# Designing a minibinder for a DUF3343 domain-containing protein

The target is a DUF3343 domain-containing protein from Eubacteriales.

Target sequence: MERTEFYVISFENTHSAMEAQKILRPRYSITVIPTLREVSQSCGISVMLPPMDQQEAITAANSLGMEKGMFQLYFAKGDKNHRQVEAIQI

Starting binder: MRRYIELFERILFLLSPAYRDQVRAAIDWIIEQASDDEEDLDRYISNVVEYIIEQMKESGDTTMDFDEKVRRRLRRIVREYIREKRNQ

The predicted pose of the binder on its target:
């Protein structure tokens, strides 16, 4: 089933992505995905959040307790051929 | 003809169970959600390979040097795994 809207967190490096997985996994039904081509972050692995609203996504991202430069929250919408990605200020 | 499925599953058993599941989910995403562009596919495969390498380093009991030759072999294994999965 194709999701057309989701929040995704990208990371500065793979170590941070792996740590985020450990922090978020007990609380959220996350899915690891390769970083979307529309995202210009350096790490190639991102964490897709389960369906939720924007405030819930902001709360999840902030629960990581990481320095601001280590992660970024995005909202993705559209199908695989026409996806738009918006950075969300947290 | 299912040689790479078996080979990749053996590689996954080097990872903790949670990491195995996450790598499978990432590859399932590629199979279902990647565009038909070969450059996108290659980029996503490289990203998953780096993810696998970092998990192997964290799991600990390896003195393996993860040089470019190892990376090329892992990329080929993942690429062939995806091709075999798409033909199921």
């Amino acid at each position: 089933m194709e999701r057309t809207e989701f929040y995704v967190i990208s990371f500065e490096n793979t170590h941070s992505a792996m740590e985020a997985q450990k922090i978020l996994r007990p609380r959220y039904s996350i899915t690891v995905i390769p970083t979307l081509r529309e995202v210009s972050q350096s790490c190639g692995i991102s964490v897709m959040l389960p369906p939720m609203d924007q405030q819930e996504a902001i709360t999840a991202a902030n629960s990581l307790g990481m320095e601001k430069g280590m992660f970024q929250l995005y909202f993705a919408k559209g199908d695989k051929n026409h996806r738009q990605v918006e950075a969300i200020q947290i | 003809m299912r040689r790479y499925i078996e080979l990749f599953e053996r590689i996954l058993f080097l990872l903790s169970p949670a990491y195995r599941d996450q790598v499978r989910a990432a590859i399932d995403w590629i199979i279902e959600q990647a565009s038909d562009d070969e450059e996108d596919l290659d980029r996503y495969i490289s990203n998953v390979v780096e993810y696998i390498i970092e998990q192997m380093k964290e799991s600990g009991d390896t003195t393996m040097d993860f040089d470019e030759k190892v990376r090329r072999r892992l990329r080929r294994i993942v690429r062939e795994y995806i091709r075999e999965k798409r033909n199921q």

All structures and binding effects here are computed, not observed in experiments.

1. Would Tyr44Arg/Glu54Lys hurt how the starting binder sticks to the target? Yes, it is predicted to hurt badly, leaving no reliable binding pose. Binder Tyr44 packs against target Pro34 and hydrogen-bonds to the backbone of target Arg37, while binder Glu54 rests on target Thr14. Replacing the ring with a positive side chain near that arginine may be costly, though neither change is tested alone.

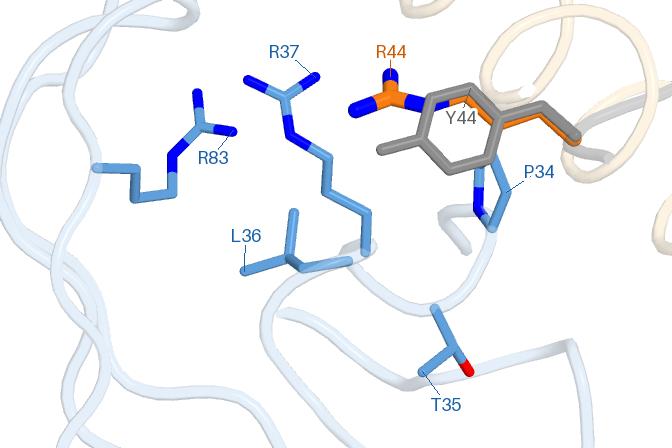
Tyr44Arg, laid onto the earlier pose, by target Pro34, Leu36 and Arg37, with the old side chain gray, the new one orange and target residues blue. Each close-up shows one of several predicted models, with close polar atoms joined by dashes; some don't hold up in repeat predictions, and the text doesn't count them.

2. Does Glu54Gln/Glu58Tyr damage binding? It does; predicted binding falls below the running best, still the starting design. The new side chains keep the packing on target Thr14 and Met18, but tyrosine cannot replace the salt bridge from binder Glu58 to target Lys22. Binder Tyr51 also leaves target Met18. These losses seem to outweigh the contacts gained elsewhere.

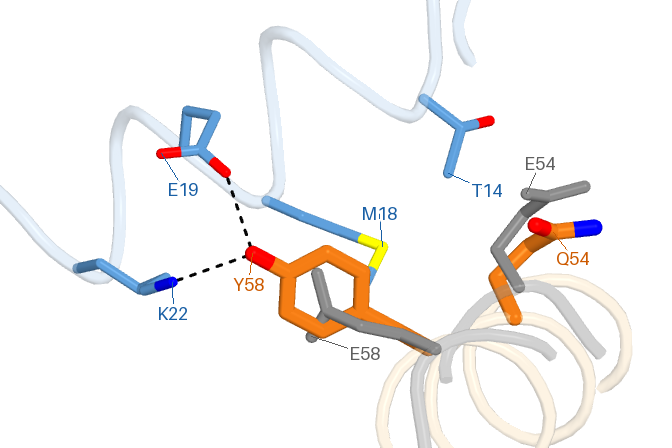
Glu54Gln/Glu58Tyr with target Thr14, Met18, Glu19 and Lys22.

3. Does Ile30Leu/Gln33Leu make the binder stick better? No, it is expected to bind worse. Both changes lie in the binder's second helix. Leu30 still packs on target Pro34, but Leu33 gives up glutamine's contact with target Glu2 and only grazes target Lys80. A hydrophobic side chain may suit these charged loops poorly.

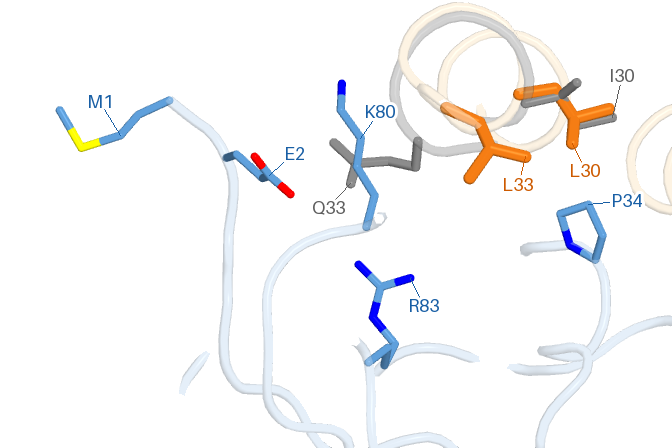
Ile30Leu/Gln33Leu with target Glu2, Pro34 and Lys80.

4. Would Glu32Trp/Gln33Asp/Asn47Thr weaken the interaction? Yes, the prediction is weaker binding. Binder Trp32 finds little to touch, although Asp33 forms hydrogen bonds with target Glu2 and Arg83. In the binder's third helix, Thr47 packs on target Pro34 but lacks asparagine's hydrogen bond to the backbone of target Gly44. Binder Tyr51 also loses target Gln21, so the cost may lie along that helix.

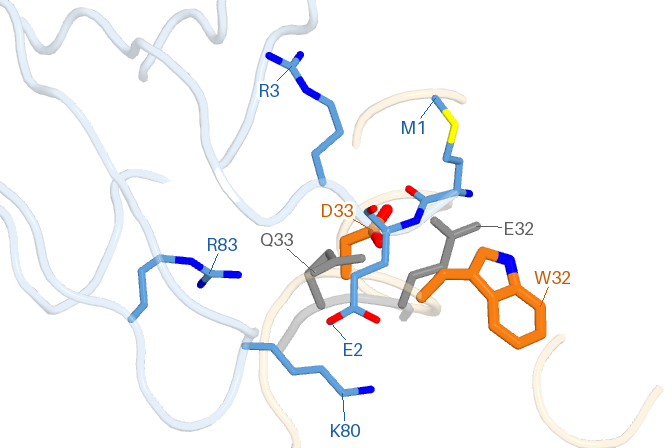
Glu32Trp and Gln33Asp with target Glu2, Lys80 and Arg83.

5. Is Gln22His/Trp29Asn damaging to binding? It is; modelled binding suffers severely, and the binder cannot be placed with confidence. Binder Gln22 lies against target Val32, and binder Trp29 covers target Ile33, Pro34 and Leu36. A small, polar asparagine could hardly cover that hydrophobic patch, which makes it the likelier cause.

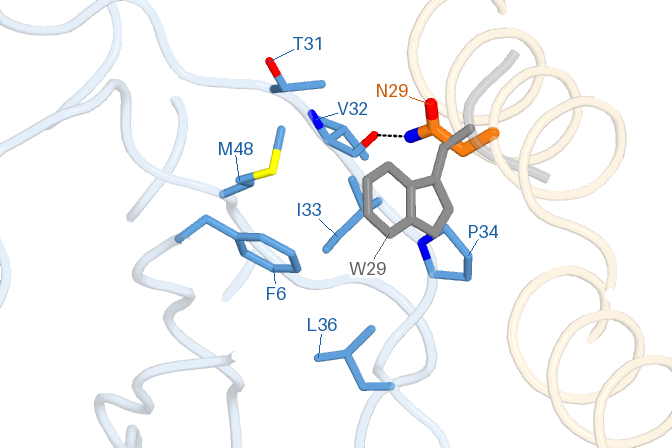
Trp29Asn with target Val32, Ile33, Pro34 and Leu36.

6. Does Ala25Leu/Gln33Asp improve the binder's hold? No, predicted binding stays roughly where it was. Binder Leu25, like alanine, only brushes target Thr31 and Val32. The backbone of binder Asp33 hydrogen-bonds to target Arg83, and binder Asp36 pairs with target Lys80, but Asp33 also brings negative charge close to target Glu2. The effects may cancel.

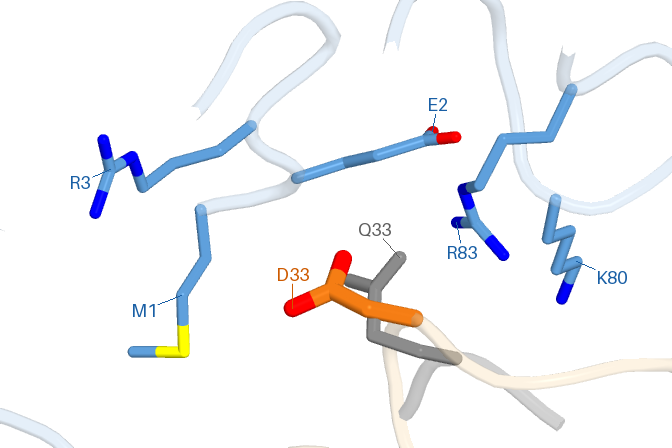
Gln33Asp with target Glu2, Lys80 and Arg83.

7. Would Phe13Ser/Ile27Val hurt binding? No, it is predicted to have no real effect. Neither position, in the binder's first and second helices respectively, holds a steady contact with the target before or after. A backbone hydrogen bond appears between binder Ala26 and target Val32, without evident benefit.

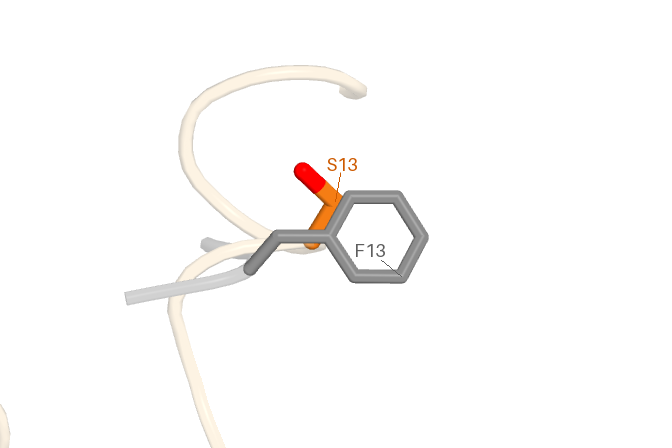
Phe13Ser, with no target residue close enough to be drawn.

8. Does Ala34His/Asp40Arg/Asn47Tyr impair binding? It does; predicted binding drops sharply, with no dependable pose. Binder Ala34 has little contact to lose, but binder Asp40 forms a salt bridge with target Arg37, and reversing its charge probably brings repulsion. A tyrosine ring at binder position 47 may also fit poorly against target Gly44.

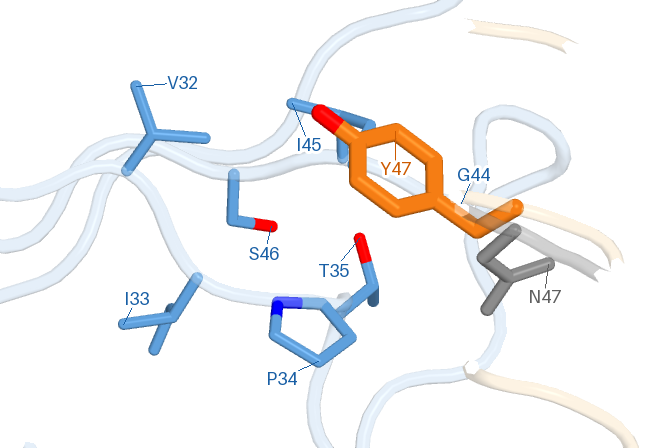
Asn47Tyr, laid onto the earlier pose, with target Pro34, Thr35, Gly44 and Ile45.

9. Does Gln22Trp/Gln33Trp/Asn47Thr give a tighter complex? No, the computed result is far worse, and no convincing arrangement emerges. Bulky rings replace the binder glutamines that touch target Val32 and Glu2, so crowding is plausible. Thr47 also lacked the bond to target Gly44 in trial 4, but the blame cannot be divided.

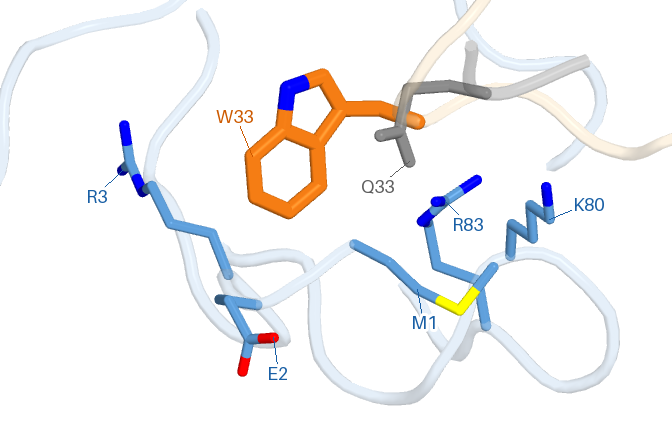
Gln33Trp with target Met1, Glu2, Lys80 and Arg83.

10. Would Ala18Gly/Asn47Ser hurt how the binder sticks? No, it is predicted to help, and both changes carry forward into a new running best. Binder position 18 remains at the fringe, near target Arg25. Binder Ser47 keeps the packing and backbone hydrogen bond at target Gly44 with a shorter side chain. A helical turn away, binder Arg43 gains a hydrogen bond to target Gln41 and packs on target Gln41 and Ser42. Serine may let the helix settle closer to this loop, though its effect is not separated from glycine's.

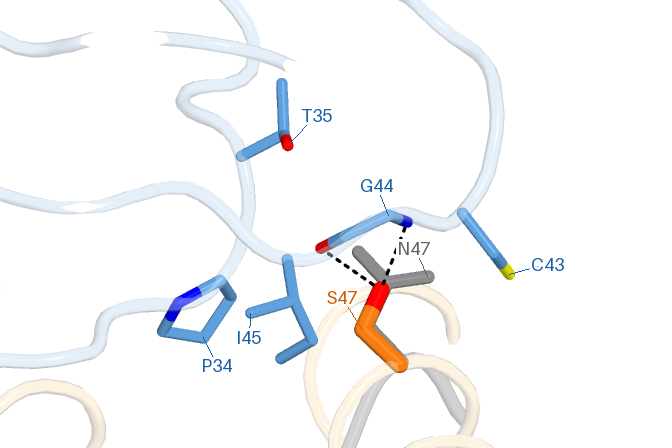
Asn47Ser with target Pro34, Cys43, Gly44 and Ile45.

11. Does Gln22Asp/Arg43Pro/Ser47Arg damage binding? It doesn't; predicted binding stays level with the running best, although the pose shifts. Binder Asp22 moves its hydrogen bond from target Val32 to Gln21, and binder Pro43 abandons target Gln41 through Cys43 to pack on target Arg37. Binder Arg47 reaches the backbones of target Thr35, Leu36 and Val39. Those bonds may compensate as binder Asp40 and Tyr44 lose their polar links to target Arg37.

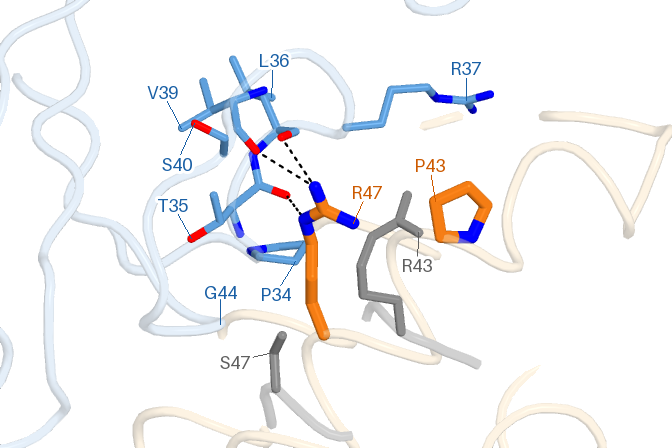
Arg43Pro and Ser47Arg with target Thr35, Leu36, Arg37 and Val39.

12. Does Glu32Asp/Gln33Asn/Asp40Glu make the binder stick better? Yes, it improves predicted binding, and these changes join Ala18Gly/Asn47Ser in the running best. Binder Asp32 gains a hydrogen bond to the backbone of target Met1, while binder Asn33 largely withdraws from target Glu2 and Arg83. Binder Glu40 preserves the salt bridge to target Arg37, which now also pairs with binder Asp37, and binder Gln22 bonds to target Gln21. Better charge pairing around the arginine is a plausible reason, but no single change can take the credit.

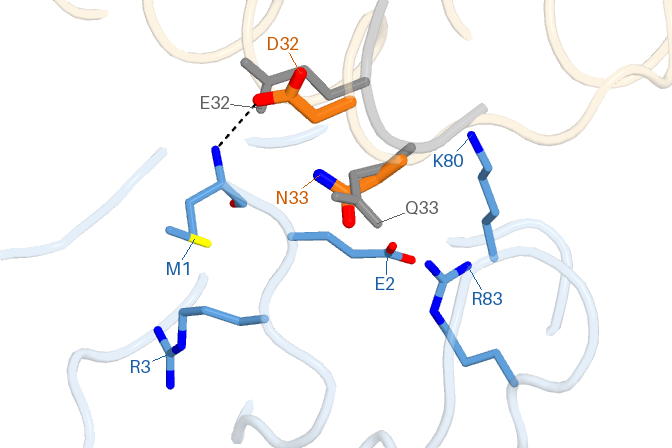
Glu32Asp and Gln33Asn with target Met1, Glu2, Lys80 and Arg83.

13. Would Ala34Gly/Ser47Lys loosen the binder's hold? Yes, it is predicted to do so greatly. Binder Lys47 trades serine's hydrogen bond to the backbone of target Gly44 for one to target Thr35. Binder Asp37, Arg43 and Gln22 lose their bonds to target Arg37, Gln41 and Gln21, respectively. Length or charge alone cannot explain this, since arginine was tolerated at position 47 in trial 11. Gly34 scarcely meets the target but might make its binder loop too flexible.

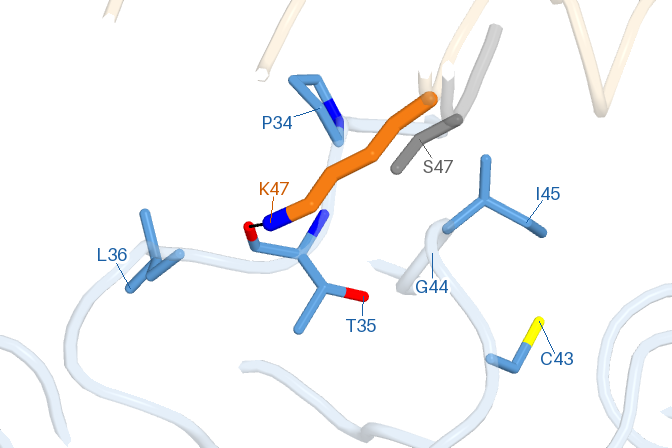
Ser47Lys with target Pro34, Thr35 and Gly44.

14. Is Tyr51Asn/Glu58Gln harmful to binding? It is; computed binding suffers heavily and the pose moves. Binder Tyr51 spans target Met18, Gln21, Val32 and Ile45, hydrogen-bonding to Gln21, whereas asparagine reaches only target Gly44 and Ile45. Binder Gln58 bonds to target Thr14 but gives up target Met18 and the salt bridge to Lys22. The ring probably anchors this end of the helix, with help from the charge pair.

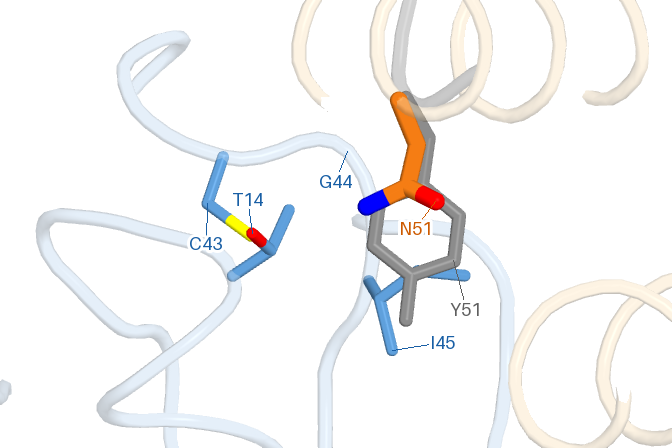
Tyr51Asn, with the old binder laid onto the new pose, by target Thr14, Gly44 and Ile45.

15. Does Ile30Arg/Glu40Gln strengthen binding? No, the prediction is much worse, with no trustworthy pose. Arginine puts a charge where binder Ile30 packs on target Pro34, and glutamine removes the charge that pairs binder Glu40 with target Arg37. Either mismatch could be responsible.

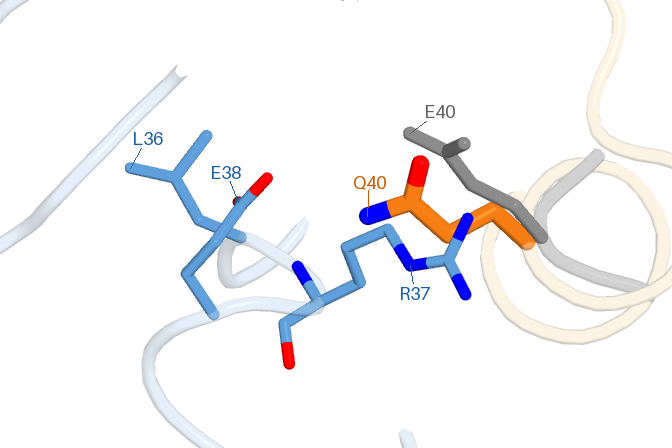
Glu40Gln, laid onto the earlier pose, with target Leu36, Arg37 and Glu38.

16. Would Asn33Tyr/Ser47Asn hurt binding? Yes, it is expected to hurt. Binder Tyr33 gains contacts with target Met1 and Glu2, and binder Asn47 still bonds to target Gly44. However, position 47 no longer packs on target Pro34, binder Arg43 releases target Gln41, and binder Ala26 leaves target Val32. This partly reverses trial 10, supporting the inference that serine fits here better than asparagine.

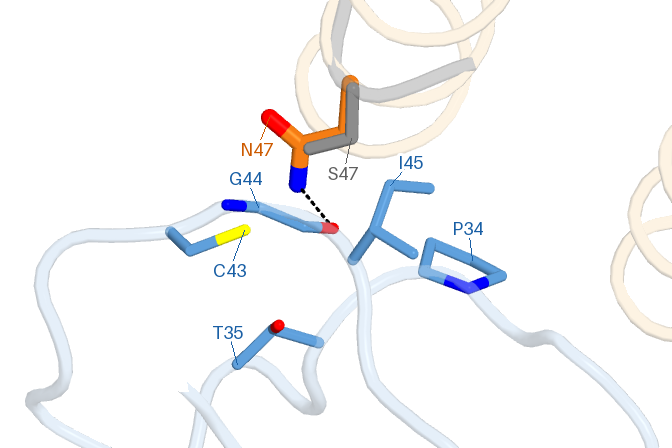
Ser47Asn with target Pro34, Cys43, Gly44 and Ile45.

17. Does Asp32Glu/Ala34Glu/Arg43Gln damage binding? It doesn't; modelled binding is about level with the running best, and the changes are not kept. Binder Glu32 loses target Met1, while the backbone of binder Glu34 bonds to target Lys80. Binder Gln43 stays on the target loop, hydrogen-bonding to its Arg37, Ser40 and Ser42. Binder Asp37 and Glu40 lose their salt bridges to target Arg37, but binder Glu39 forms one, perhaps making up the difference.

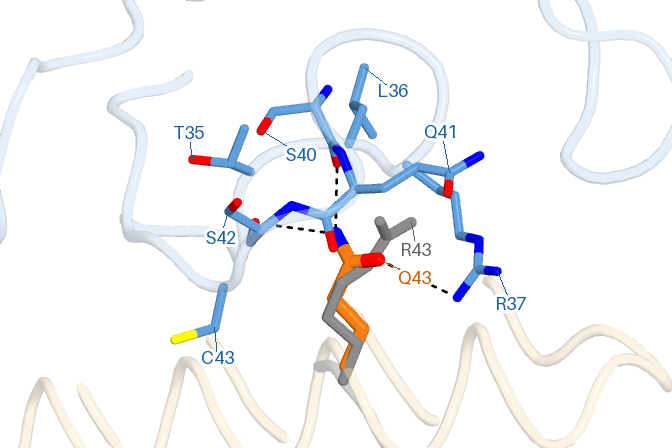
Arg43Gln with target Arg37, Ser40, Gln41 and Ser42.

The best design overall is that of trial 12, carrying Ala18Gly/Glu32Asp/Gln33Asn/Asp40Glu/Asn47Ser. It is predicted to bind far better than the starting design, with a confidently modelled interface.

Final binder: MRRYIELFERILFLLSPGYRDQVRAAIDWIIDNASDDEEELDRYISSVVEYIIEQMKESGDTTMDFDEKVRRRLRRIVREYIREKRNQ

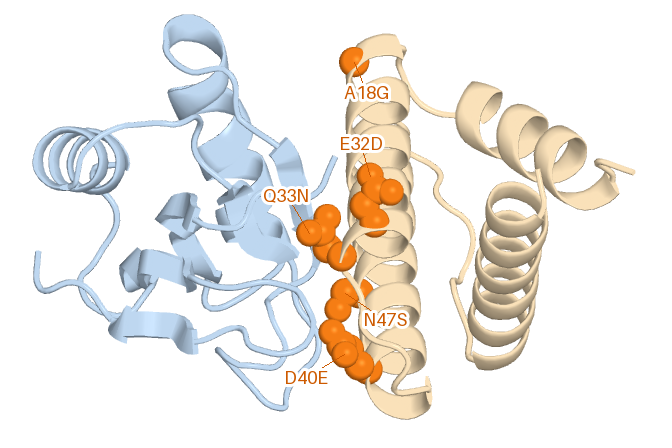
The whole final complex, with the target pale blue, the binder pale orange and side chains that differ from the start as orange spheres.

Because the changes came in groups, preferences at individual positions remain inferences. The predictions favor hydrophobic cover for the target's stretch from Val32 to Leu36, supplied by binder Ala26, Trp29, Ile30 and Tyr44. They also favor an aromatic ring with a hydrogen-bonding tip at binder position 51, against target Met18, Gln21, Val32 and Ile45.

Around this core, the predictions favor an acid at binder position 40, supported by Asp37, to meet target Arg37, and glutamate at binder position 58 to meet target Lys22. Serine is the preferred residue at binder position 47, bonding to the backbone of target Gly44. At binder position 43, arginine or glutamine can hydrogen-bond to the target loop around Gln41. Modest polar side chains suit binder positions 32 and 33, where extra contacts with the target's N-terminus do not reliably help.

The predictions argue against replacing binder Trp29, Ile30, Tyr44 or Tyr51 with polar or charged residues, neutralizing or reversing the charge at position 40, removing the acid at 58, and putting large hydrophobic side chains at 33.